# A minibinder for the UPF0235 protein ENN44_07370

The target was the UPF0235 protein ENN44_07370 from Methanomicrobiaceae.

Target sequence: MAAIDDAITAEEGGFVLTLDVSAGSKKERFPAGFNEWRSAVQIQIKAPAIEGRANKAIVELIASETGLKKKDIMILSGATSTIKRVRIRGCTPEGMAAFLAGRL

Starting binder: DESFSLEELKAFRKLFIRFYFRMQEKLSKKGHKKAERAFAKFFQKVMRRIERMIEELRRREEEERQ

This is the structural model for those sequences.
Amino acid sequence: MAAIDDAITAEEGGFVLTLDVSAGSKKERFPAGFNEWRSAVQIQIKAPAIEGRANKAIVELIASETGLKKKDIMILSGATSTIKRVRIRGCTPEGMAAFLAGRL
Amino acid sequence: DESFSLEELKAFRKLFIRFYFRMQEKLSKKGHKKAERAFAKFFQKVMRRIERMIEELRRREEEERQ
């Protein structure tokens, strides 16, 4: 069974967070749960599943929930339509893991 | 009164989270790894309690509407 740490991959200067995105939701929530099969933190956004709108909403929601700067949150290309990878700077992987574990 | 409103608790949660990330960045930049880990554990415990309280208040409000 996958743990929250499995959604966080350390990189030079930051880390990558794997997200399972629910677009078109009635409410926005981050974190919204953990998908153990995908090792992904769930996130709910109101924006539709249209890449530019969804990506903007993801960045804005993460920034709003954490206080991290938008410039430190970057959506990486190449993911599936529902699984997205986000590069985060301005905090440590351990700091993010504890935040996620405390919210879930 | 011993009870916080749902909105008051949500506001505190938001401020506490932002304080947490600011402090973690500061501790990390200063190389205070042991303090960073200790504060992360403290944050996690307090946040879990806050989330339980928020969920209980949501449950009570839902019951009052029925």
């Amino acid at each position: 069974m996958a743990a929250i740490d499995d959604a966080i991959t350390a990189e030079e200067g930051g880390f990558v967070l794997t997200l399972d995105v629910s677009a078109g939701s009635k409410k926005e929530r981050f974190p919204a749960g953990f998908n153990e099969w995908r090792s992904a933190v769930q996130i709910q956004i109101k924006a539709p599943a249209i890449e530019g709108r969804a990506n903007k909403a993801i960045v804005e929601l993460i920034a709003s929930e954490t206080g991290l700067k938008k410039k430190d949150i970057m959506i990486l290309s190449g993911a599936t339509s529902t699984i997205k990878r986000v590069r985060i700077r301005g905090c440590t992987p351990e700091g993010m893991a504890a935040f996620l574990a405390g919210r879930l | 009164d011993e009870s916080f409103s749902l909105e008051e608790l949500k506001a505190f949660r938001k401020l506490f989270i932002r304080f947490y990330f600011r402090m973690q960045e500061k501790l990390s930049k200063k190389g205070h790894k042991k303090a960073e880990r200790a504060f992360a554990k403290f944050f996690q415990k307090v946040m879990r309690r806050i989330e339980r309280m928020i969920e209980e208040l949501r449950r009570r409000e839902e019951e009052e509407r029925q």

All structures and binding outcomes here are computational predictions, and none was checked by experiment.

## The face of helix 1

The first variant carried S28→Q in the binder's helix 1, where the serine only grazed target T92. The substitution was predicted to be tolerated. The longer glutamine packed against T92, but this contact apparently added little, and the starting design remained the template, the design on which further substitutions were made.

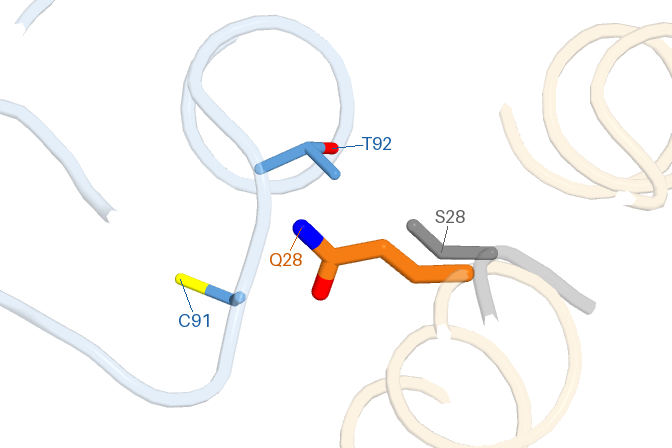
S28→Q beside target C91 and T92, with the old side chain in gray, the new one in orange and target residues in blue. The close-ups each come from a single predicted structure, whose polar contacts are dashed; the discussion ignores those that don't recur across predictions.

Next came R13→Y/E25→D. Binder R13 lay against target R103 despite their shared positive charge, while E25 just brushed target G90. By the model, this variant was far less likely to bind. It had no reliable placement on the target, so there were no contacts to explain the loss, and neither substitution could be blamed individually.

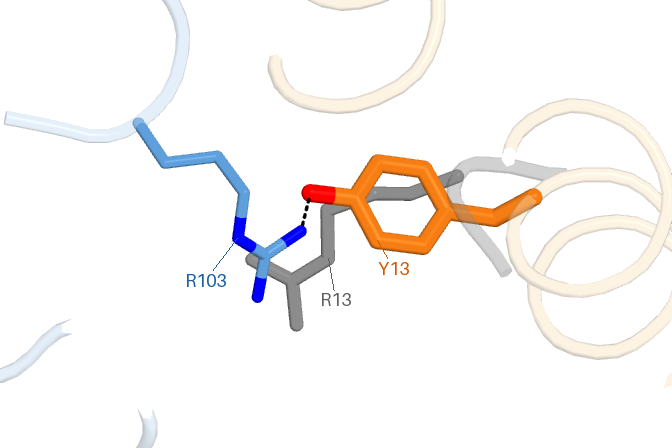
R13→Y with target R103.

Binder Y20 rested on target G95 and hydrogen-bonded to its backbone. Y20→F, which removed only the hydroxyl, was predicted to leave binding about the same. The ring stayed on G95 and also reached target A98, suggesting that packing mattered more here than the hydrogen bond. The template kept its tyrosine.

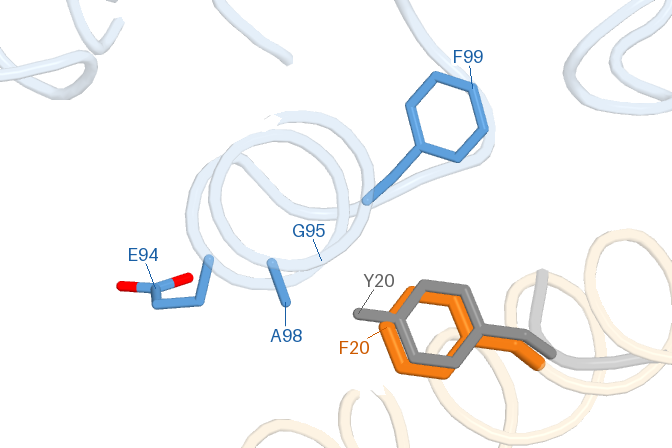
Y20→F with target E94, G95, A98 and F99.

F21→H/A40→T altered both binder helices. F21 sat among target T66, C91, M96 and F99, and A40, on helix 2, made only glancing contact with target A98. The pair was predicted to be severely damaging, and no convincing complex emerged. A polar imidazole would suit that largely nonpolar pocket poorly, although the threonine may also have contributed.

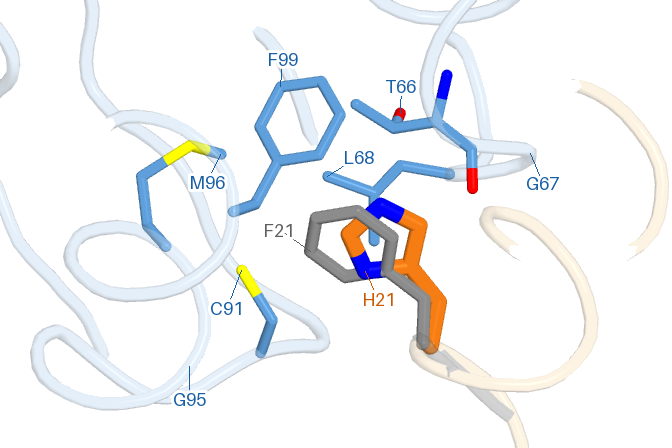
F21→H, laid onto the template's pose, with target T66, C91, M96 and F99.

F21→I changed the same pocket residue on its own. It was predicted to impair binding greatly, again leaving the binder without a dependable pose. Isoleucine is hydrophobic, so that property was evidently insufficient. Its short, β-branched side chain probably could not fill the space occupied by a flat phenyl ring.

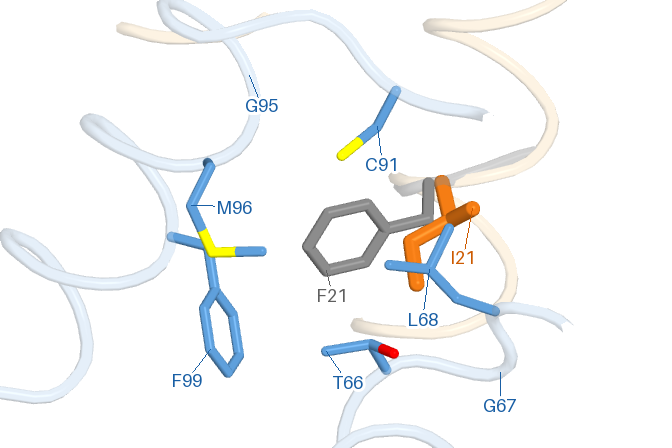
F21→I, laid onto the template's pose, with target T66, C91, M96 and F99.

In R13→E/F21→Y, the binder arginine next to target R103 had its charge reversed, and the ring in the pocket received a hydroxyl. This variant was predicted to bind much more weakly. The model could not position it with any certainty. Glutamate might have complemented R103, whereas burying a hydroxyl can be costly, but the two effects could not be separated.

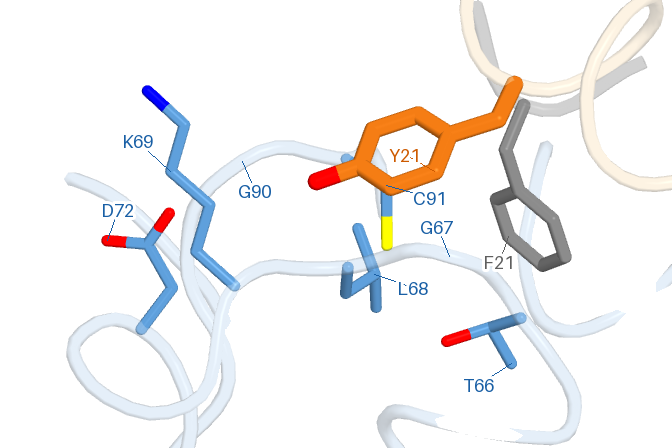
F21→Y, laid onto the template's pose, with target T66, G67, L68, G90 and C91.

E25→L replaced the binder glutamate that skimmed target G90. The substitution was predicted to improve binding, and the variant became the template. Leucine packed on G90 and binder Q24 settled onto target G95, although binder E36 lost its hydrogen bond to target T92. Glycine leaves the backbone exposed, and a nonpolar side chain probably covered it more favorably than a carboxylate could.

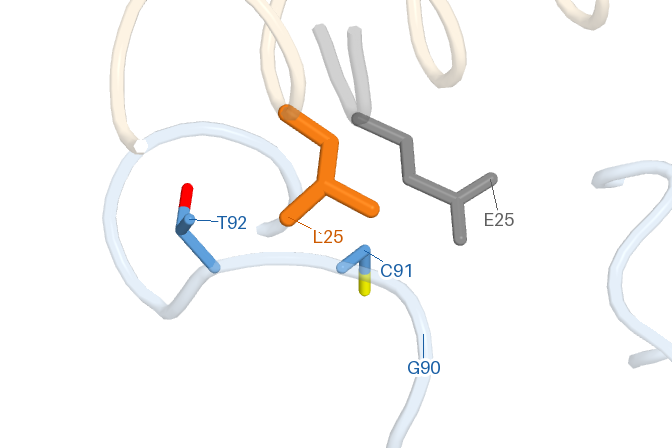
E25→L with target G90, C91 and T92.

## Helix 2 along the target's C-terminal helix

Binder F43 lay across target A98 and F99. F43→Y was predicted to destabilize the complex substantially. The tyrosine kept both contacts, but farther along helix 2, R48 lost its hold on target A101 and G102, and E51 no longer packed on target R103. Accommodating the hydroxyl may have nudged that end of the helix away.

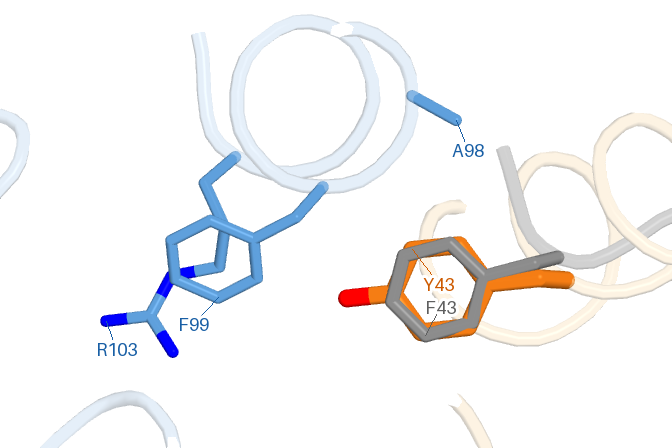
F43→Y with target A98, F99 and R103.

One turn along, M47→L exchanged a methionine that contacted target G102 and R103. This variant was predicted to bind more tightly and took over as the template. Leucine retained those neighbors and added target F99. Elsewhere, binder R18 hydrogen-bonded to the backbone of target S64, while R48 slipped off G102. The compact, branched side chain likely fitted against F99 better than the flexible methionine had.

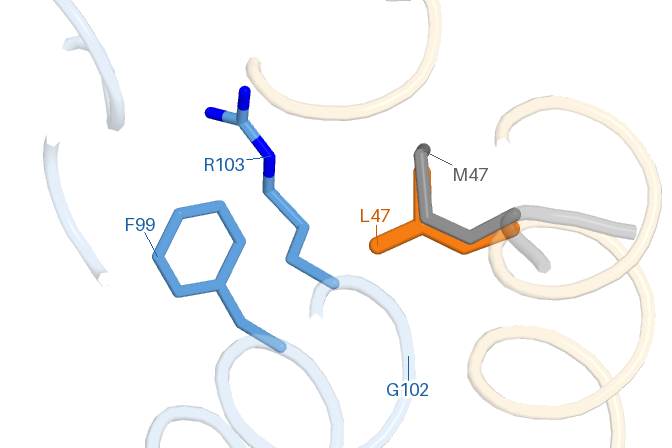
M47→L with target F99, G102 and R103.

E36→A shortened a binder glutamate that, in this template, again hydrogen-bonded to target T92 and lay near the like-charged target E94. Predicted binding was essentially unchanged. Alanine made no lasting contact, and binder F43 lost touch with target A98. Relief from repulsion may have offset these losses. E36 stayed in the template.

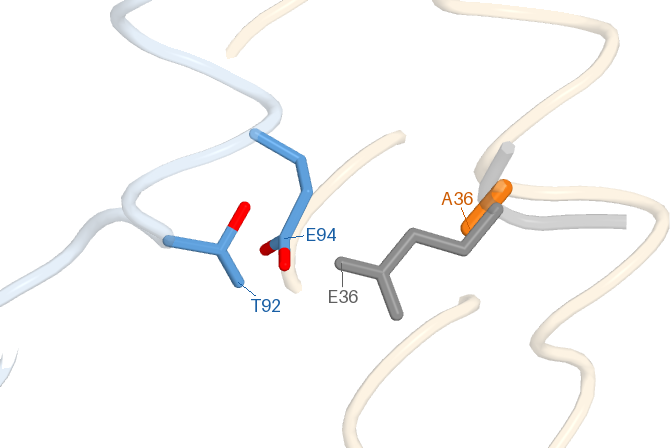
E36→A with target T92 and E94.

L47→Y put a large ring where the binder's leucine met target F99, G102 and R103. It was predicted to be highly damaging. Tyrosine hydrogen-bonded to R103, and binder Q44 to the backbone of target A98, but position 47 no longer packed on F99. Helix 1 also lost the R18 bond to target S64 and the Q24 contact with target G95, as though the extra bulk had shifted the whole binder.

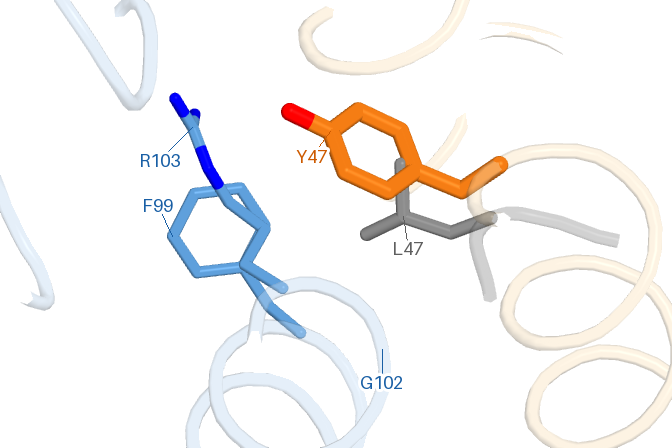
L47→Y with target F99, G102 and R103.

## The nonpolar patch around target F99

F21→L/Q24→H changed the binder's pocket phenylalanine together with the glutamine resting on target G95. The pair was predicted to impair binding. H24 hydrogen-bonded to target T92 and packed against T92, E94 and G95. L21 touched target T66, C91 and G95 but fell short of M96 and F99, and binder R18 and Y20 lost their hydrogen bonds to the target backbone. An underfilled pocket would agree with the isoleucine result, though the histidine's share was unknown.

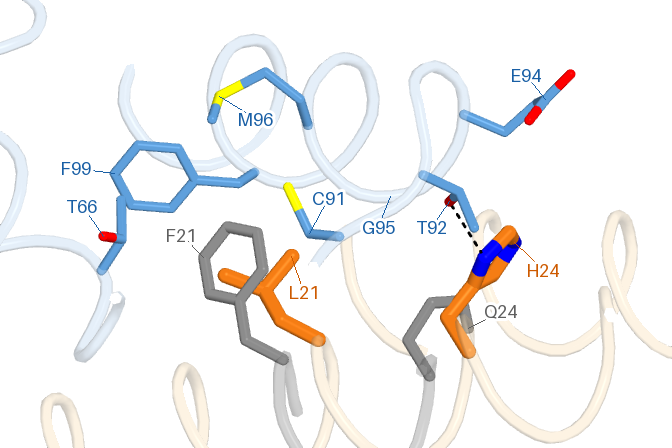
F21→L/Q24→H with target T66, C91, T92, G95, M96 and F99.

Binder I17, a turn before F21, packed on target T66 and F99. With I17→H, the design was much less likely to bind, by the model. No trustworthy pose was found. A rigid, polar ring was presumably a poor replacement for an aliphatic side chain against this nonpolar surface.

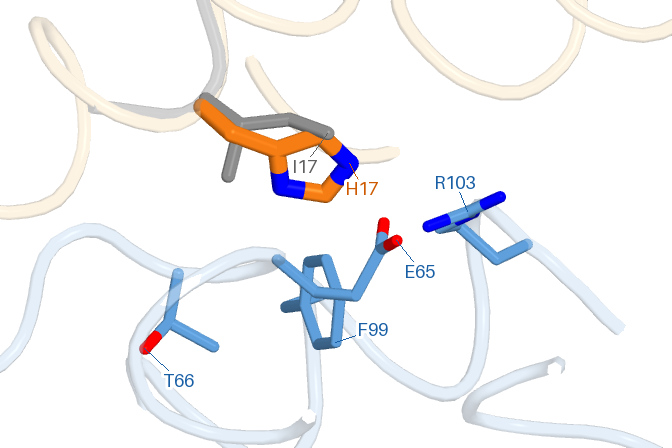
I17→H, laid onto the template's pose, with target E65, T66, F99 and R103.

L47→S/R48→L replaced the binder leucine on target F99, G102 and R103, along with the arginine that hydrogen-bonded to the backbone of target A101. The variant was predicted to bind more weakly. Both new residues packed on G102 and hydrogen-bonded to its backbone, L48 through its own main chain. However, position 47 lost F99 and R103, and binder R18 released target S64. The new bonds apparently did not make up for this, though neither substitution was tried alone.

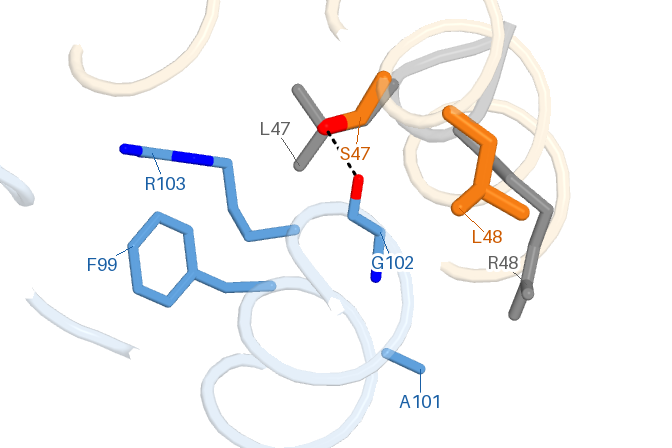
L47→S/R48→L with target F99, A101, G102 and R103.

L47→E placed a negative charge where the binder's leucine touched target F99, G102 and R103. It was predicted to destabilize the complex severely. Glutamate formed a salt bridge with R103, and binder Q44 bonded to the backbone of target A98. Yet the leucine's packing disappeared, as did contacts made by binder R18, Q24 and F43. An ion pair seemed a poor trade for nonpolar contact here.

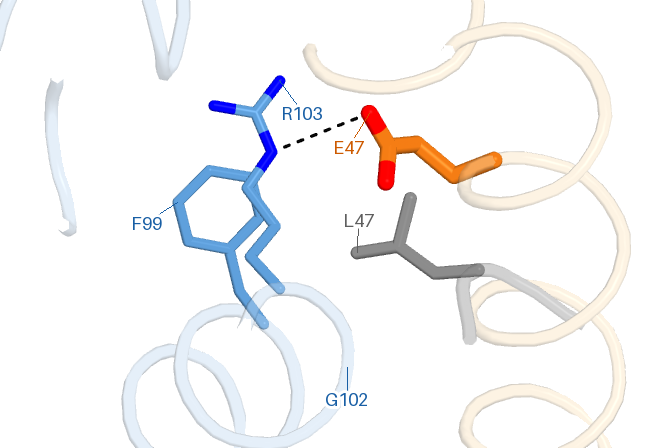
L47→E with target F99, G102 and R103.

L47→N tried a neutral, polar side chain of roughly leucine's shape against the same target residues. This too was predicted to impair binding greatly. Asparagine hardly reached F99, G102 or R103, and the bond from binder R18 to target S64 was lost. Every replacement of L47 had given up packing on F99, which suggested that the site needed both a nonpolar surface and the right size.

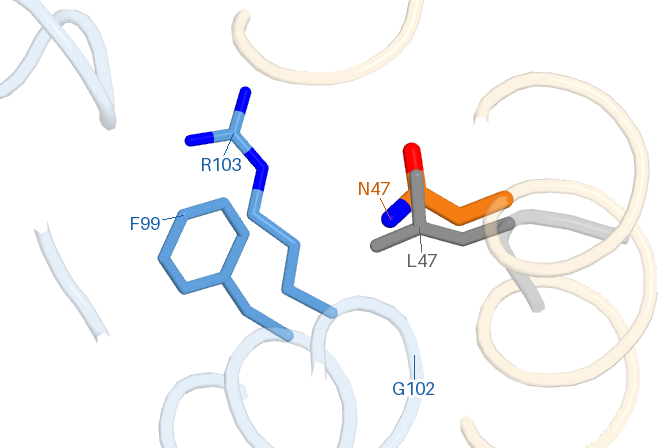
L47→N with target F99, G102 and R103.

Back on helix 1, I17→N introduced an amide where isoleucine bridged target T66 and F99. The model predicted much weaker binding. Asparagine kept F99 but lost T66, and new packing between binder R13 and target R103 did not compensate. Together with the histidine result, this pointed to a need for a hydrophobic side chain at position 17.

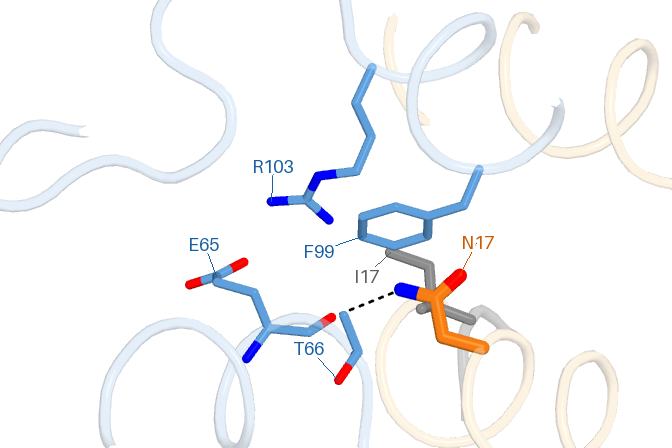
I17→N with target E65, T66, F99 and R103.

## The rim at target T92 and E94

Binder R37 packed against target E94 and formed a salt bridge with it. R37→L was predicted to be tolerated, with no real gain or loss. Leucine made no persistent contact with the target, so the salt bridge had probably been worth little, as is common for ion pairs exposed to water. The template retained R37.

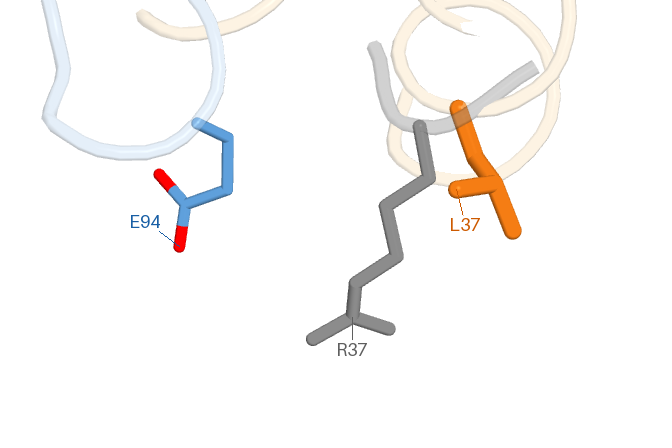
R37→L with target E94.

Y20→F/Q24→N changed two binder residues that lay on target G95, the tyrosine also hydrogen-bonding to its backbone. The combination was predicted to be advantageous and was carried forward. F20 stayed on G95, while N24 packed on target T92 and hydrogen-bonded to both its side chain and its backbone. Binder E36 also packed on T92. The shorter amide may have suited that loop well, and Y20→F had been neutral in the starting design, but Q24→N was never tried alone, so the gain belonged to the pair.

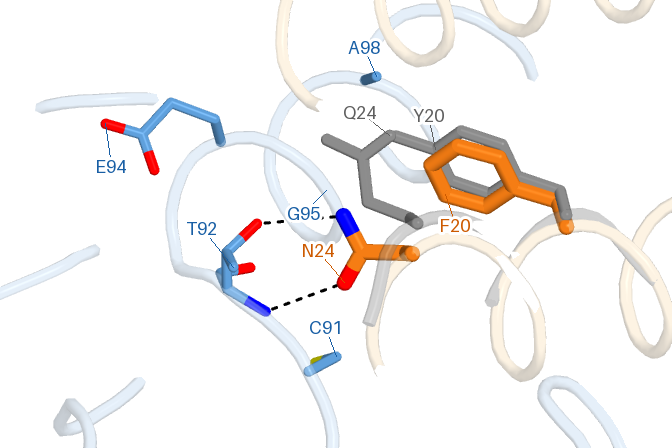
Y20→F/Q24→N with target C91, T92, E94, G95 and A98.

That variant was the best of the run. It differed from the start by Y20→F/Q24→N/E25→L/M47→L, had a confidently modelled interface and was predicted to bind much more tightly.

Final binder: DESFSLEELKAFRKLFIRFFFRMNLKLSKKGHKKAERAFAKFFQKVLRRIERMIEELRRREEEERQ

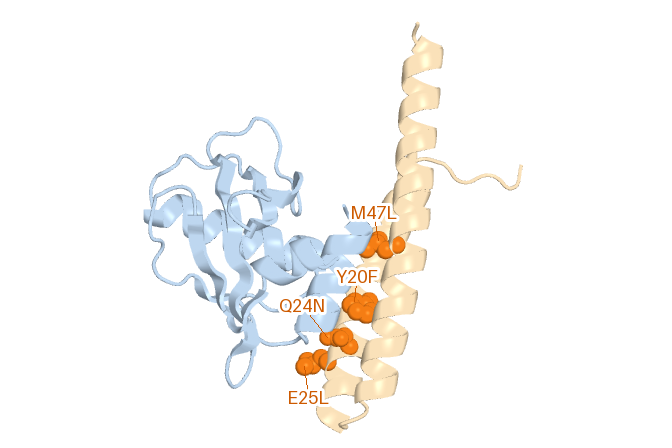
The final complex, with the target in pale blue, the binder in pale orange and the side chains that differ from the start as orange spheres.

## What this target wants from a binder

The predictions favor closely fitted nonpolar side chains around target F99. On the binder, that means phenylalanine at 21 for the pocket of target T66, L68, C91, M96 and F99, isoleucine at 17 against T66 and F99, phenylalanine at 43 over A98 and F99, and leucine at 47 against F99, G102 and R103. Near the target's G90–T92 loop, they favor leucine at 25 and a hydrogen-bonding asparagine at 24, the latter accompanied by phenylalanine at 20.

They argue against aliphatic replacements for binder F21, a hydroxyl on F43, and polar or charged side chains at 17 and 47, even ones that gain a hydrogen bond or salt bridge. Binder positions 28, 36 and 37 appear more forgiving. In these models, extra polar contacts help only when the nonpolar packing around target F99 stays intact.